The target is an acyl-CoA thioesterase from a Planctomycetaceae bacterium.

Target sequence: MAETFKTTKRVEFRDTDAAGIMHFSTYFTYMEEAEHELLRSLGTSVVVANEEHSLSWPRVAATAQYTGPVRFEDELEIEISISRLGTSSVTYQHAFSVAGKPVASGSITTVFCKITPSQAPTAQEIPAELRTQLESYLQHSTNE

Starting minibinder: GYYPVAVEQLDEDRYVEFEILDDDDYKALLKAVFDRDGDEMTMDATQYFASSPEEAYELFLELLEEVKQ

Predicted complex (target, then binder):
């Protein structure tokens, strides 16, 4: 009974080469933006700051693959699920389709961190309320 | 943003492209392998995160040497 988060992106001219083919690096940009939309839908943000520090989600791993090009003006549908939810980490899976046809996929792993100026980021346990919200997107490979 | 730094032909049907992300918050090397199968092209890309531009460039050199064999 896992949910998915859905959003769309229209491929714009600046995201394409002279032939109108989307640059492969744009997949990473779109995945980042879609993740931000998911977090906003949960009532939070990729960065939450106070006077002493900020809390954020640095990326530590990302991949993308496609089986054919995506073109200028395509309506790229993006569906996000969570394949792994750790103590401090989340792995998001992104499925890309155009007109309902799968065209690409990607994966991003992030870590919930406390960021203090002039210090290295420190992994933090995901807050219980946020963990509960993220769990609704967690996919299971077997019956659960 | 991303900047192309090399394109290397692996064989008749495959090439690899390297790009560097140089952003205020992130340095990364992007490696994408393109594979032609008839009239279709597939792509598989990995983003490698670095703590500095120097680290990203050193990784680029290592991966480039590996593909030039």
């Amino acid at each position: 009974m896992a949910e998915t988060f859905k959003t769309t992106k229209r491929v714009e001219f600046r995201d394409t080469d002279a032939a109108g083919i989307m640059h492969f690096s744009t997949y990473f940009t779109y995945m980042e933006e879609a993740e931000h939309e998911l977090l906003r839908s949960l009532g939070t943000s990729v960065v939450v700051a106070n006077e002493e520090h900020s809390l954020s989600w640095p990326r530590v791993a990302a991949t993308a693959q496609y089986t054919g090009p995506v073109r200028f003006e395509d309506e790229l549908e993006i569906e996000i699920s969570i394949s792994r939810l750790g103590t401090s980490s989340v792995t998001y899976q992104h499925a890309f389709s155009v007109a309902g046809k799968p065209v690409a996929s990607g994966s991003i792993t992030t870590v919930f961190c406390k960021i203090t100026p002039s210090q290295a980021p420190t992994a933090q346990e995901i807050p219980a309320e946020l963990r509960t919200q993220l769990e609704s997107y967690l996919q299971h490979s077997t019956n659960e | 943003g991303y900047y192309p730094v090399a394109v290397e032909q692996l064989d008749e049907d495959r090439y690899v492209e390297f790009e560097i992300l140089d952003d205020d918050d992130y340095k990364a090397l992007l490696k994408a392998v393109f594979d032609r199968d008839g009239d279709e092209m597939t792509m598989d890309a990995t983003q490698y995160f670095a703590s500095s531009p120097e680290e990203a460039y050193e990784l680029f050199l290592e991966l480039l040497e590996e593909v030039k064999q």

All structures and binding effects here were computed, and only experiments could confirm them.

Step 1 tried E17D/F34M, which the model said greatly weakened the interface. Binder Glu17 and Phe34 had both rested against target Phe24, and the variant could not be placed reliably. A shorter acid and a lost ring may have left Phe24 poorly covered. The starting design remained the incumbent.

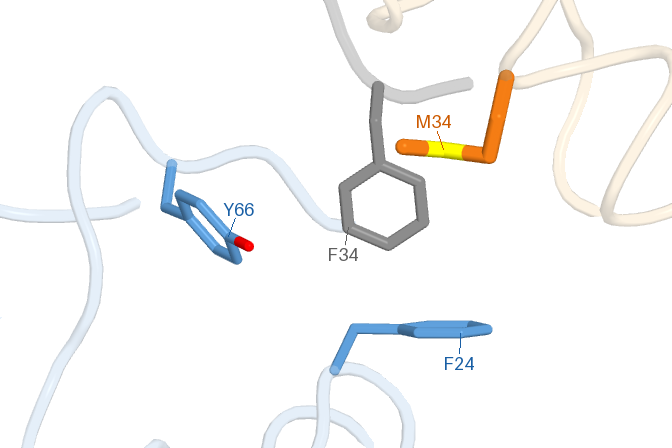
F34M with target Phe24 and Tyr66, showing the old side chain in gray, the new one in orange and target residues in blue. In every panel, a dashed line is a polar contact in that particular model; the text counts only contacts that most of the models share.

For predicted binding, E19Q/A45V in step 2 was highly detrimental. Binder Glu19 had touched target Phe24, while binder Ala45 sat against target Phe24 and Phe28 and hydrogen-bonded, backbone to backbone, with Ala64. No dependable complex emerged, perhaps because a branched valine crowded this pairing of strands.

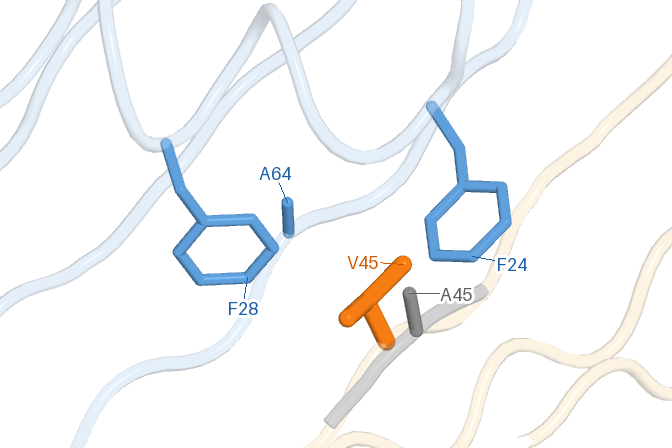
A45V with target Phe24, Phe28 and Ala64.

Step 3 put M41Q/M43S on the binder, and computed affinity fell far below the incumbent's. Binder Met41 had only grazed the target, but Met43 lay against target Phe24, Tyr27, Gln65 and Tyr66 and paired with the Tyr66 backbone. Serine could hardly fill that largely aromatic site, which may explain why no clear binding mode remained.

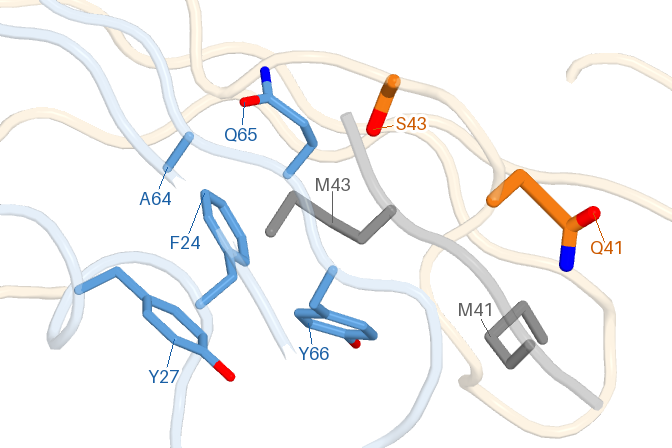
M41Q/M43S with target Phe24, Tyr27, Gln65 and Tyr66.

The M43K/Q47I variant of step 4 was predicted to associate much less readily than the incumbent. Binder Gln47 had contacted target Phe28 and bonded to the Ala62 backbone. The variant's placement was uncertain, but lysine at binder position 43 would have brought a charge among the target's rings, a plausible cost despite its methionine-like length.

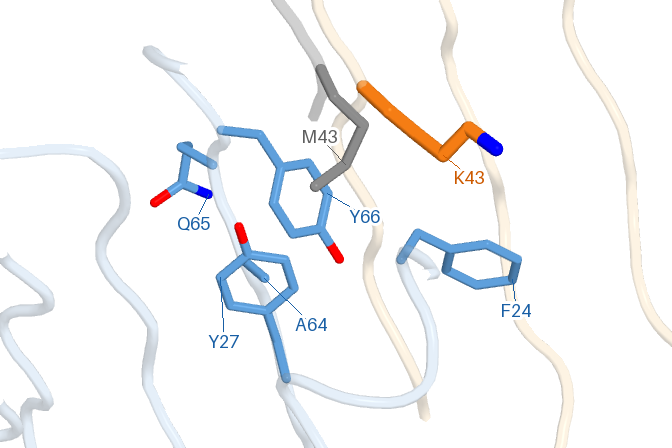
M43K with target Phe24, Tyr27 and Tyr66.

In step 5, the model said Y2L/E19Y/A45F severely weakened the interface. Binder Tyr2 had leaned on target Ser25, and the other two substitutions put large rings at positions facing target Phe24. Overcrowding was a reasonable guess, though there was no trustworthy structure to check it against.

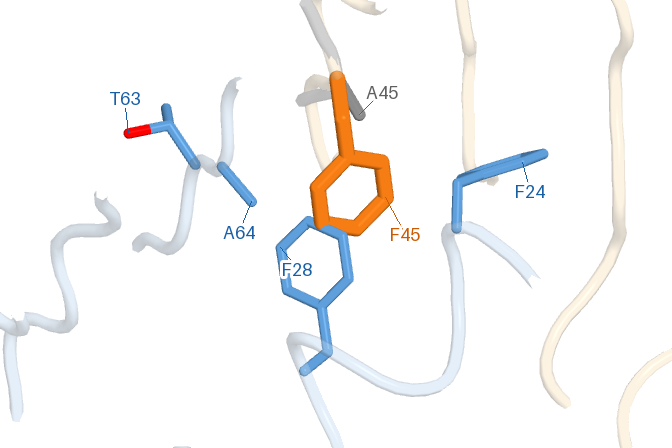
A45F with target Phe24, Phe28, Thr63 and Ala64.

Step 6, M43Q/A45G, was strongly detrimental to modelled binding and left the binder without a settled position. Glutamine made binder position 43 more polar, while glycine removed the methyl group facing target Phe24 and Phe28 and probably loosened the strand. Either could have been responsible.

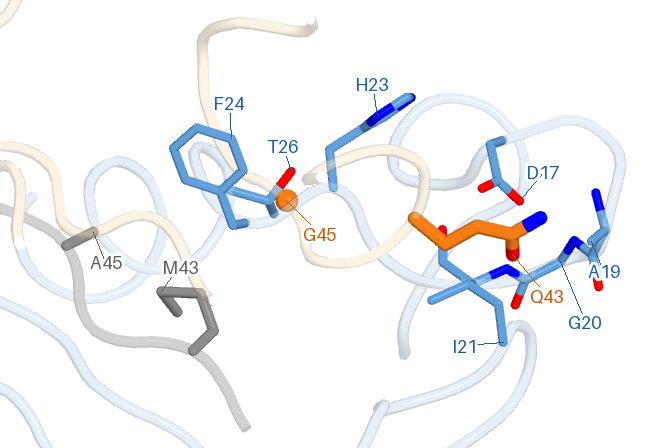
M43Q/A45G with target Ile21, His23 and Phe24.

With Q47E/A50V/S51E in step 7, predicted affinity increased, and the variant became the incumbent. Binder Glu47 kept the contact with target Phe28 and the backbone bond to Ala62, and added packing against Ala62 and a salt bridge to Arg59. Binder loop positions 50 and 51 had no lasting target contact before or after. The charge pair was therefore the likeliest explanation, although it was not tested alone.

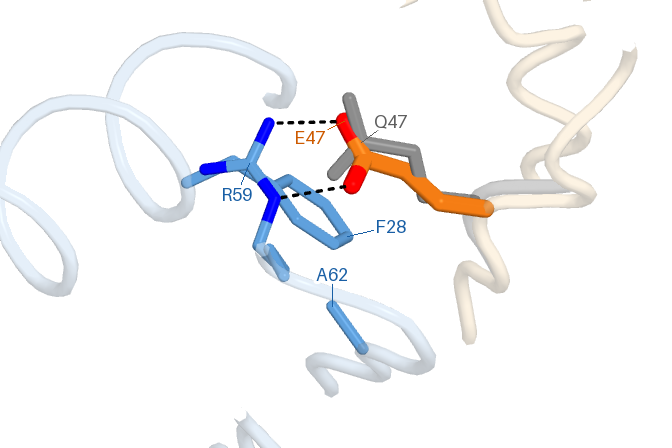
Q47E with target Phe28, Arg59 and Ala62.

Step 8 produced E19A/Y26G/T46E, which was expected to associate less readily than the incumbent. Trimming binder Glu19 lost its contact with target Phe24, and removing the side chain of binder loop residue Tyr26 lost both packing and a hydrogen bond with target Arg59. Binder Glu46 still met target Thr63, as threonine had, so the two truncations seemed the more probable cause.

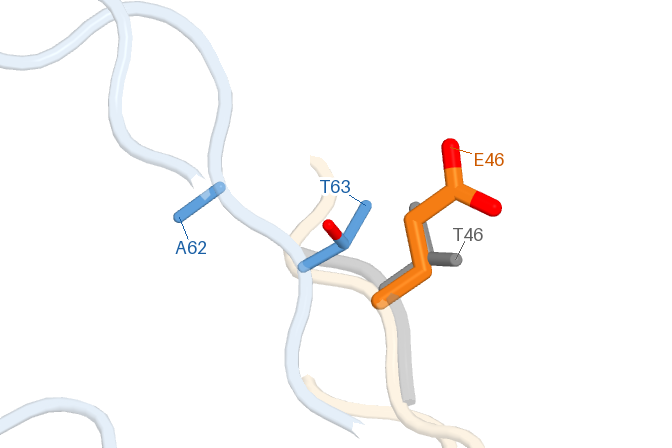
T46E with target Ala62 and Thr63.

The model said Y26Q/T42S, in step 9, greatly strengthened the interface, and both substitutions were carried forward. Binder Gln26 retained packing and hydrogen bonding with target Arg59, and also reached that residue's backbone and the neighboring Pro58. A flexible amide, able to donate and accept hydrogen bonds, may have suited this target loop better than a rigid ring. Binder Ser42 touched target Thr67 just as threonine had, though its share could not be separated. Elsewhere, binder Phe49 gained contact with target Ala62, and binder Met43 lost contact with target Ala64.

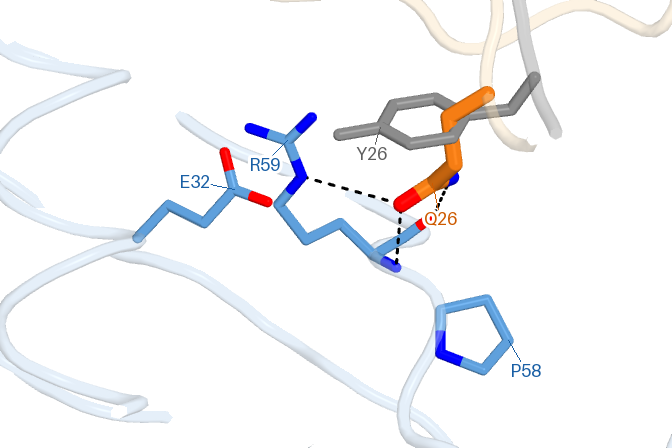
Y26Q with target Glu32, Pro58 and Arg59.

For computed binding, L21I/D44Y/A45Q in step 10 was very harmful. Binder Leu21 had only skimmed target Arg59, and binder Asp44 target Ala64 and Gln65, whereas binder Ala45 was tucked against the target's two phenylalanines. No reliable arrangement was found, and fitting a long polar glutamine into alanine's space looked like the main difficulty.

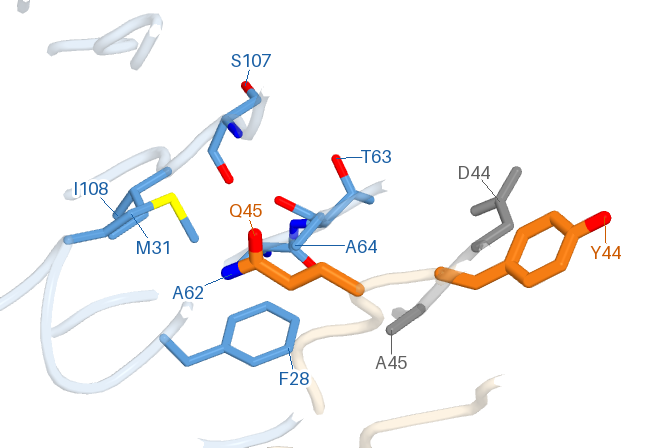
D44Y/A45Q with target Phe28, Ala62, Thr63 and Ala64.

Step 11 placed E17K/E19K on the binder, and predicted affinity dropped sharply relative to the incumbent. Binder Glu17 had been at the fringe of target Phe24, while binder Glu19 lay against that ring and hydrogen-bonded to target Ser25. Lysine cannot accept a hydrogen bond as glutamate does. That, or the double charge reversal, may be why the variant had no convincing placement.

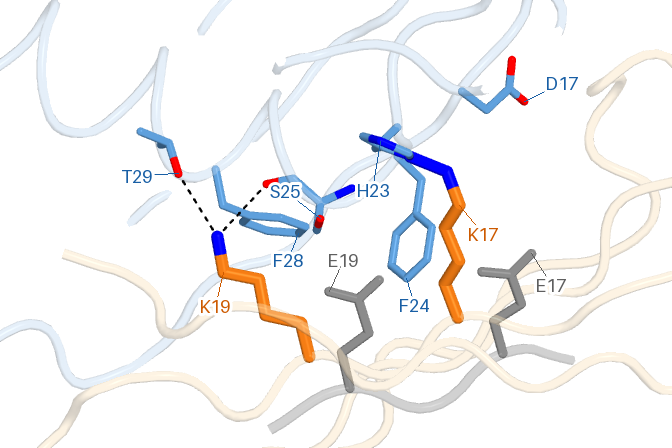
E17K/E19K with target His23, Phe24 and Ser25.

In step 12, the F34Y/E47L/F49W variant was modelled as associating far less readily than the incumbent. Binder Tyr34 only brushed target Phe24 and Tyr66, where phenylalanine had packed against Phe24. Binder Leu47 preserved the contacts with target Phe28 and Ala62 but gave up the Arg59 salt bridge. Binder Phe49 had spanned target Arg59, Val60, Ala61 and Ala62, yet the larger tryptophan reached only the first two. New packing by binder Glu17 and Met43 apparently did not make up for these losses.

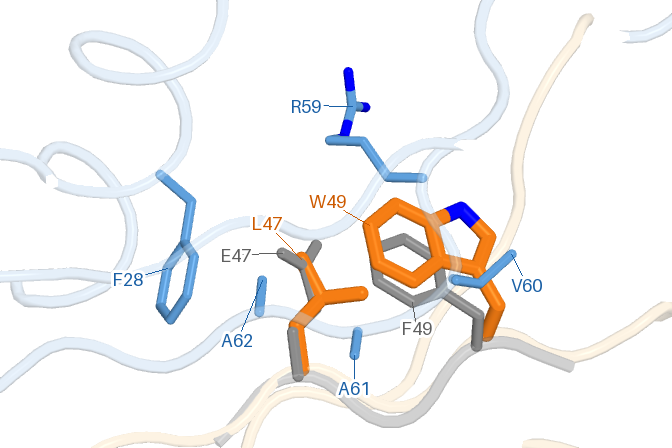
E47L/F49W with target Phe28, Arg59, Val60 and Ala62.

Step 13 tried E19L/A32V/F49L, which according to the model left the interface much weaker. Leucine at binder position 19 could not hydrogen-bond to target Ser25, valine added bulk where binder Ala32 had met target Phe24, and binder position 49 lost its broad ring. Without a credible complex, these possible causes could not be told apart.

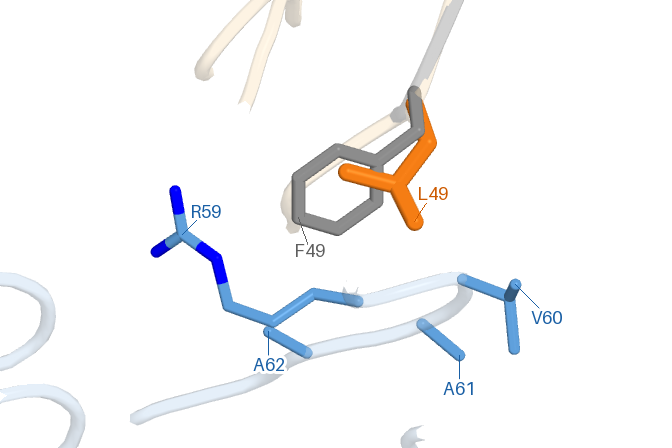
F49L with target Arg59, Val60, Ala61 and Ala62.

For predicted binding, step 14's A45E/F49Y was severely detrimental, and the docking was uncertain. Tyrosine added only a hydroxyl to binder Phe49, while glutamate at binder position 45 would have pushed both bulk and charge against target Phe24 and Phe28. The glutamate was the stronger suspect, but that did not clear the tyrosine.

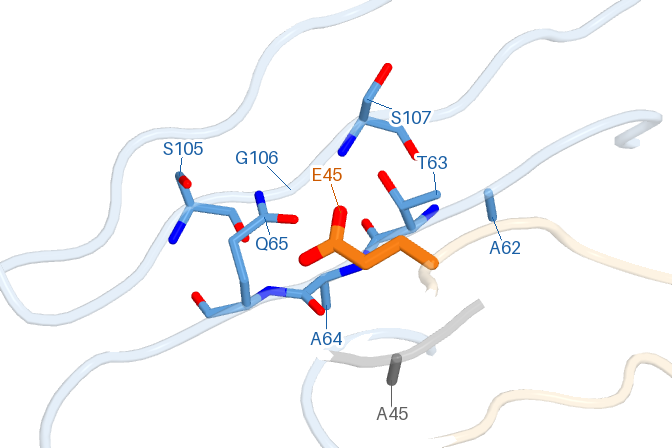
A45E with target Ala62, Thr63, Ala64 and Gln65.

With L21F/E47R in step 15, computed affinity decreased steeply from the incumbent's. Binder Arg47 kept the packing and backbone bond of its predecessor and formed a salt bridge with target Glu32, but it also put a positive charge beside target Arg59. Binder position 21 lost its faint contact with Arg59, and binder Phe49 came away from target Ala62. The result suggested that a new salt bridge may not pay off when it brings repulsion nearby.

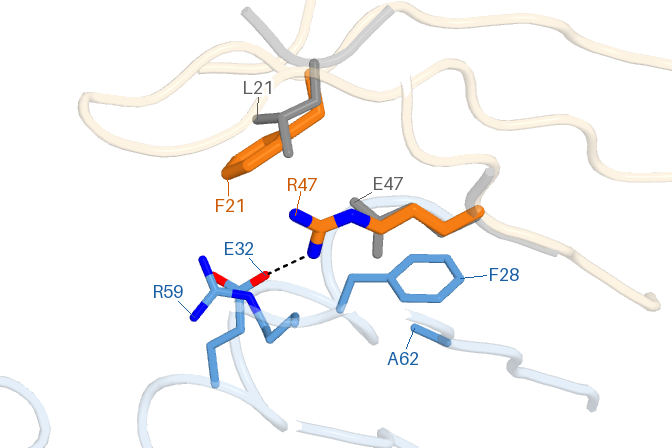
L21F/E47R with target Phe28, Glu32, Arg59 and Ala62.

The E19Q/F49W variant in step 16 was expected to associate much less readily than the incumbent, and its position on the target was unresolved. Glutamine removed the charge from the binder's partner for target Ser25, and tryptophan had covered less of the target strand in step 12. Both had appeared in earlier setbacks, always with other substitutions, so neither could be singled out.

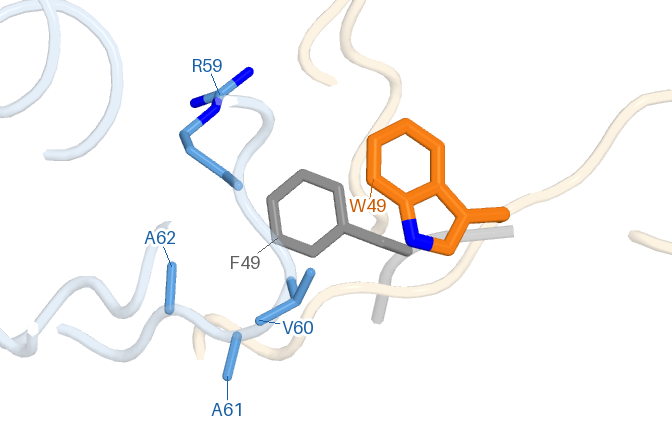
F49W with target Arg59, Val60, Ala61 and Ala62.

In step 17, the model said V5L/D44H strengthened the interface, making this variant the incumbent. Where binder Asp44 had made only glancing contact, His44 lay against target Gln65 and hydrogen-bonded to it. An imidazole offers both a flat face and polar nitrogens, which plausibly suited the glutamine. Binder position 5 had no persistent target contact as either residue, although an effect through the fold remained possible.

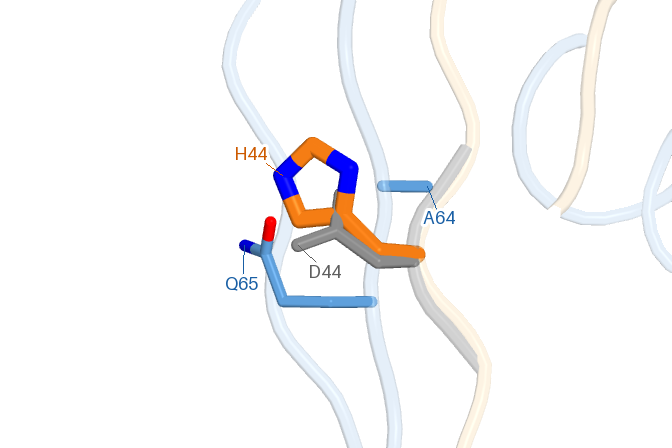
D44H with target Ala64 and Gln65.

Step 18, H44D/T46V, was highly detrimental to modelled binding and gave no dependable complex. It removed the histidine that engaged target Gln65, along with the hydroxyl of binder Thr46, which had sat against target Thr63. Earlier incumbents had docked with Asp44, so the reversion alone seemed insufficient. Valine may have suited position 46 poorly, though the contacts did not show why.

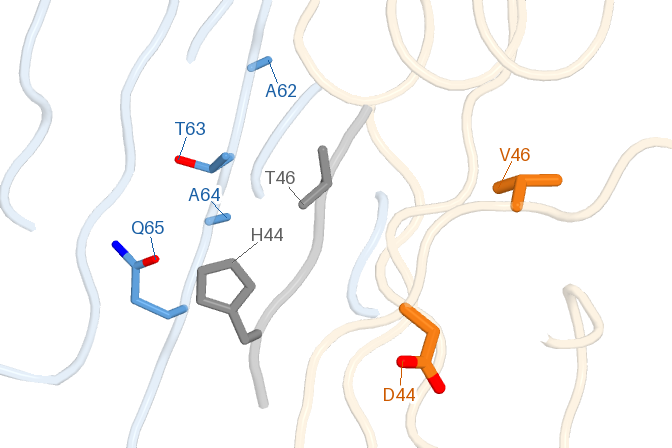
H44D/T46V with target Thr63, Ala64 and Gln65.

Step 19 put Y2W/A32K on the binder, and predicted affinity was far below the incumbent's. The binder adopted a different pose. Its Trp2 lacked the contact tyrosine had made with target Ser25, and its Lys32 formed a salt bridge with target Glu32 in place of alanine's packing against Phe24. A long charged side chain may not have fitted beside that ring.

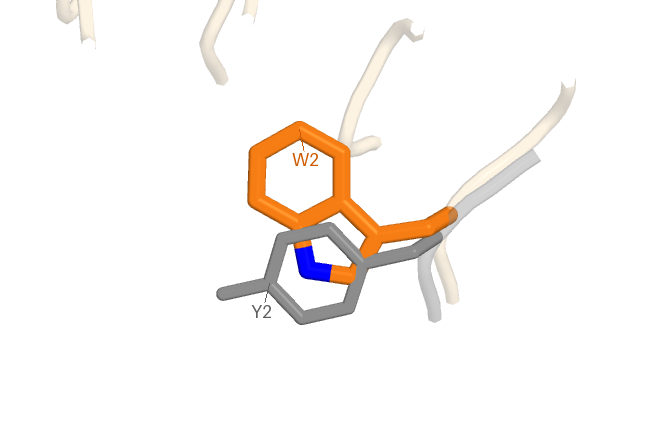
Y2W on the binder, with no target residue near enough to be drawn.

The best design overall was the incumbent from step 17. It carried V5L/Y26Q/T42S/D44H/Q47E/A50V/S51E and was predicted to bind far better than the start, with a confidently modelled interface.

Final minibinder: GYYPLAVEQLDEDRYVEFEILDDDDQKALLKAVFDRDGDEMSMHATEYFVESPEEAYELFLELLEEVKQ

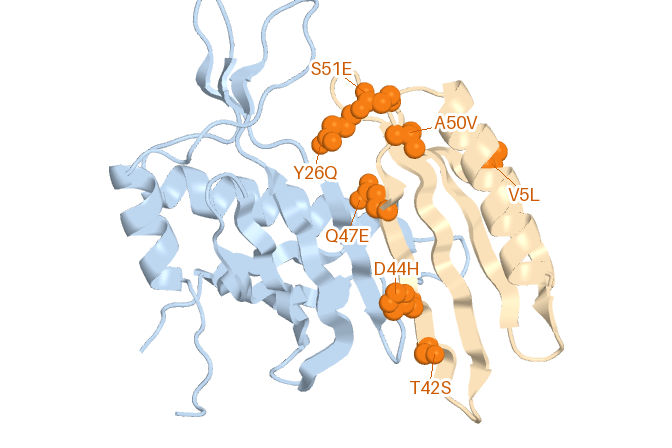
The final complex, with the target in pale blue, the binder in pale orange and side chains that differ from the start as orange spheres.

The predictions favored a binder that paired its fourth strand with the target, through backbone bonds from binder Met43, Ala45 and Glu47 to target Tyr66, Ala64 and Ala62. They also favored close, largely nonpolar packing around target Phe24, supplied by the binder's flexible Met43, small Ala32 and Ala45, and larger Leu30 and Phe34. Binder Phe49 covered target Arg59 through Ala62, while binder Tyr2 and Thr46 met target Ser25 and Thr63.

The predicted gains came with polar contacts around that core: an acid at binder position 47 and an amide at 26 for target Arg59, and a histidine at binder position 44 for target Gln65. Binder Glu19, which touched target Phe24 and bonded to Ser25, was retained in every improvement.

Because substitutions always came in groups, the preference at any one position remained an inference. On that basis, the things to avoid in the binder were replacing Ala45 or Glu19, enlarging Ala32, making position 43 polar or charged, swapping the phenylalanines at 34 and 49, and removing or reversing the negative charge facing target Arg59.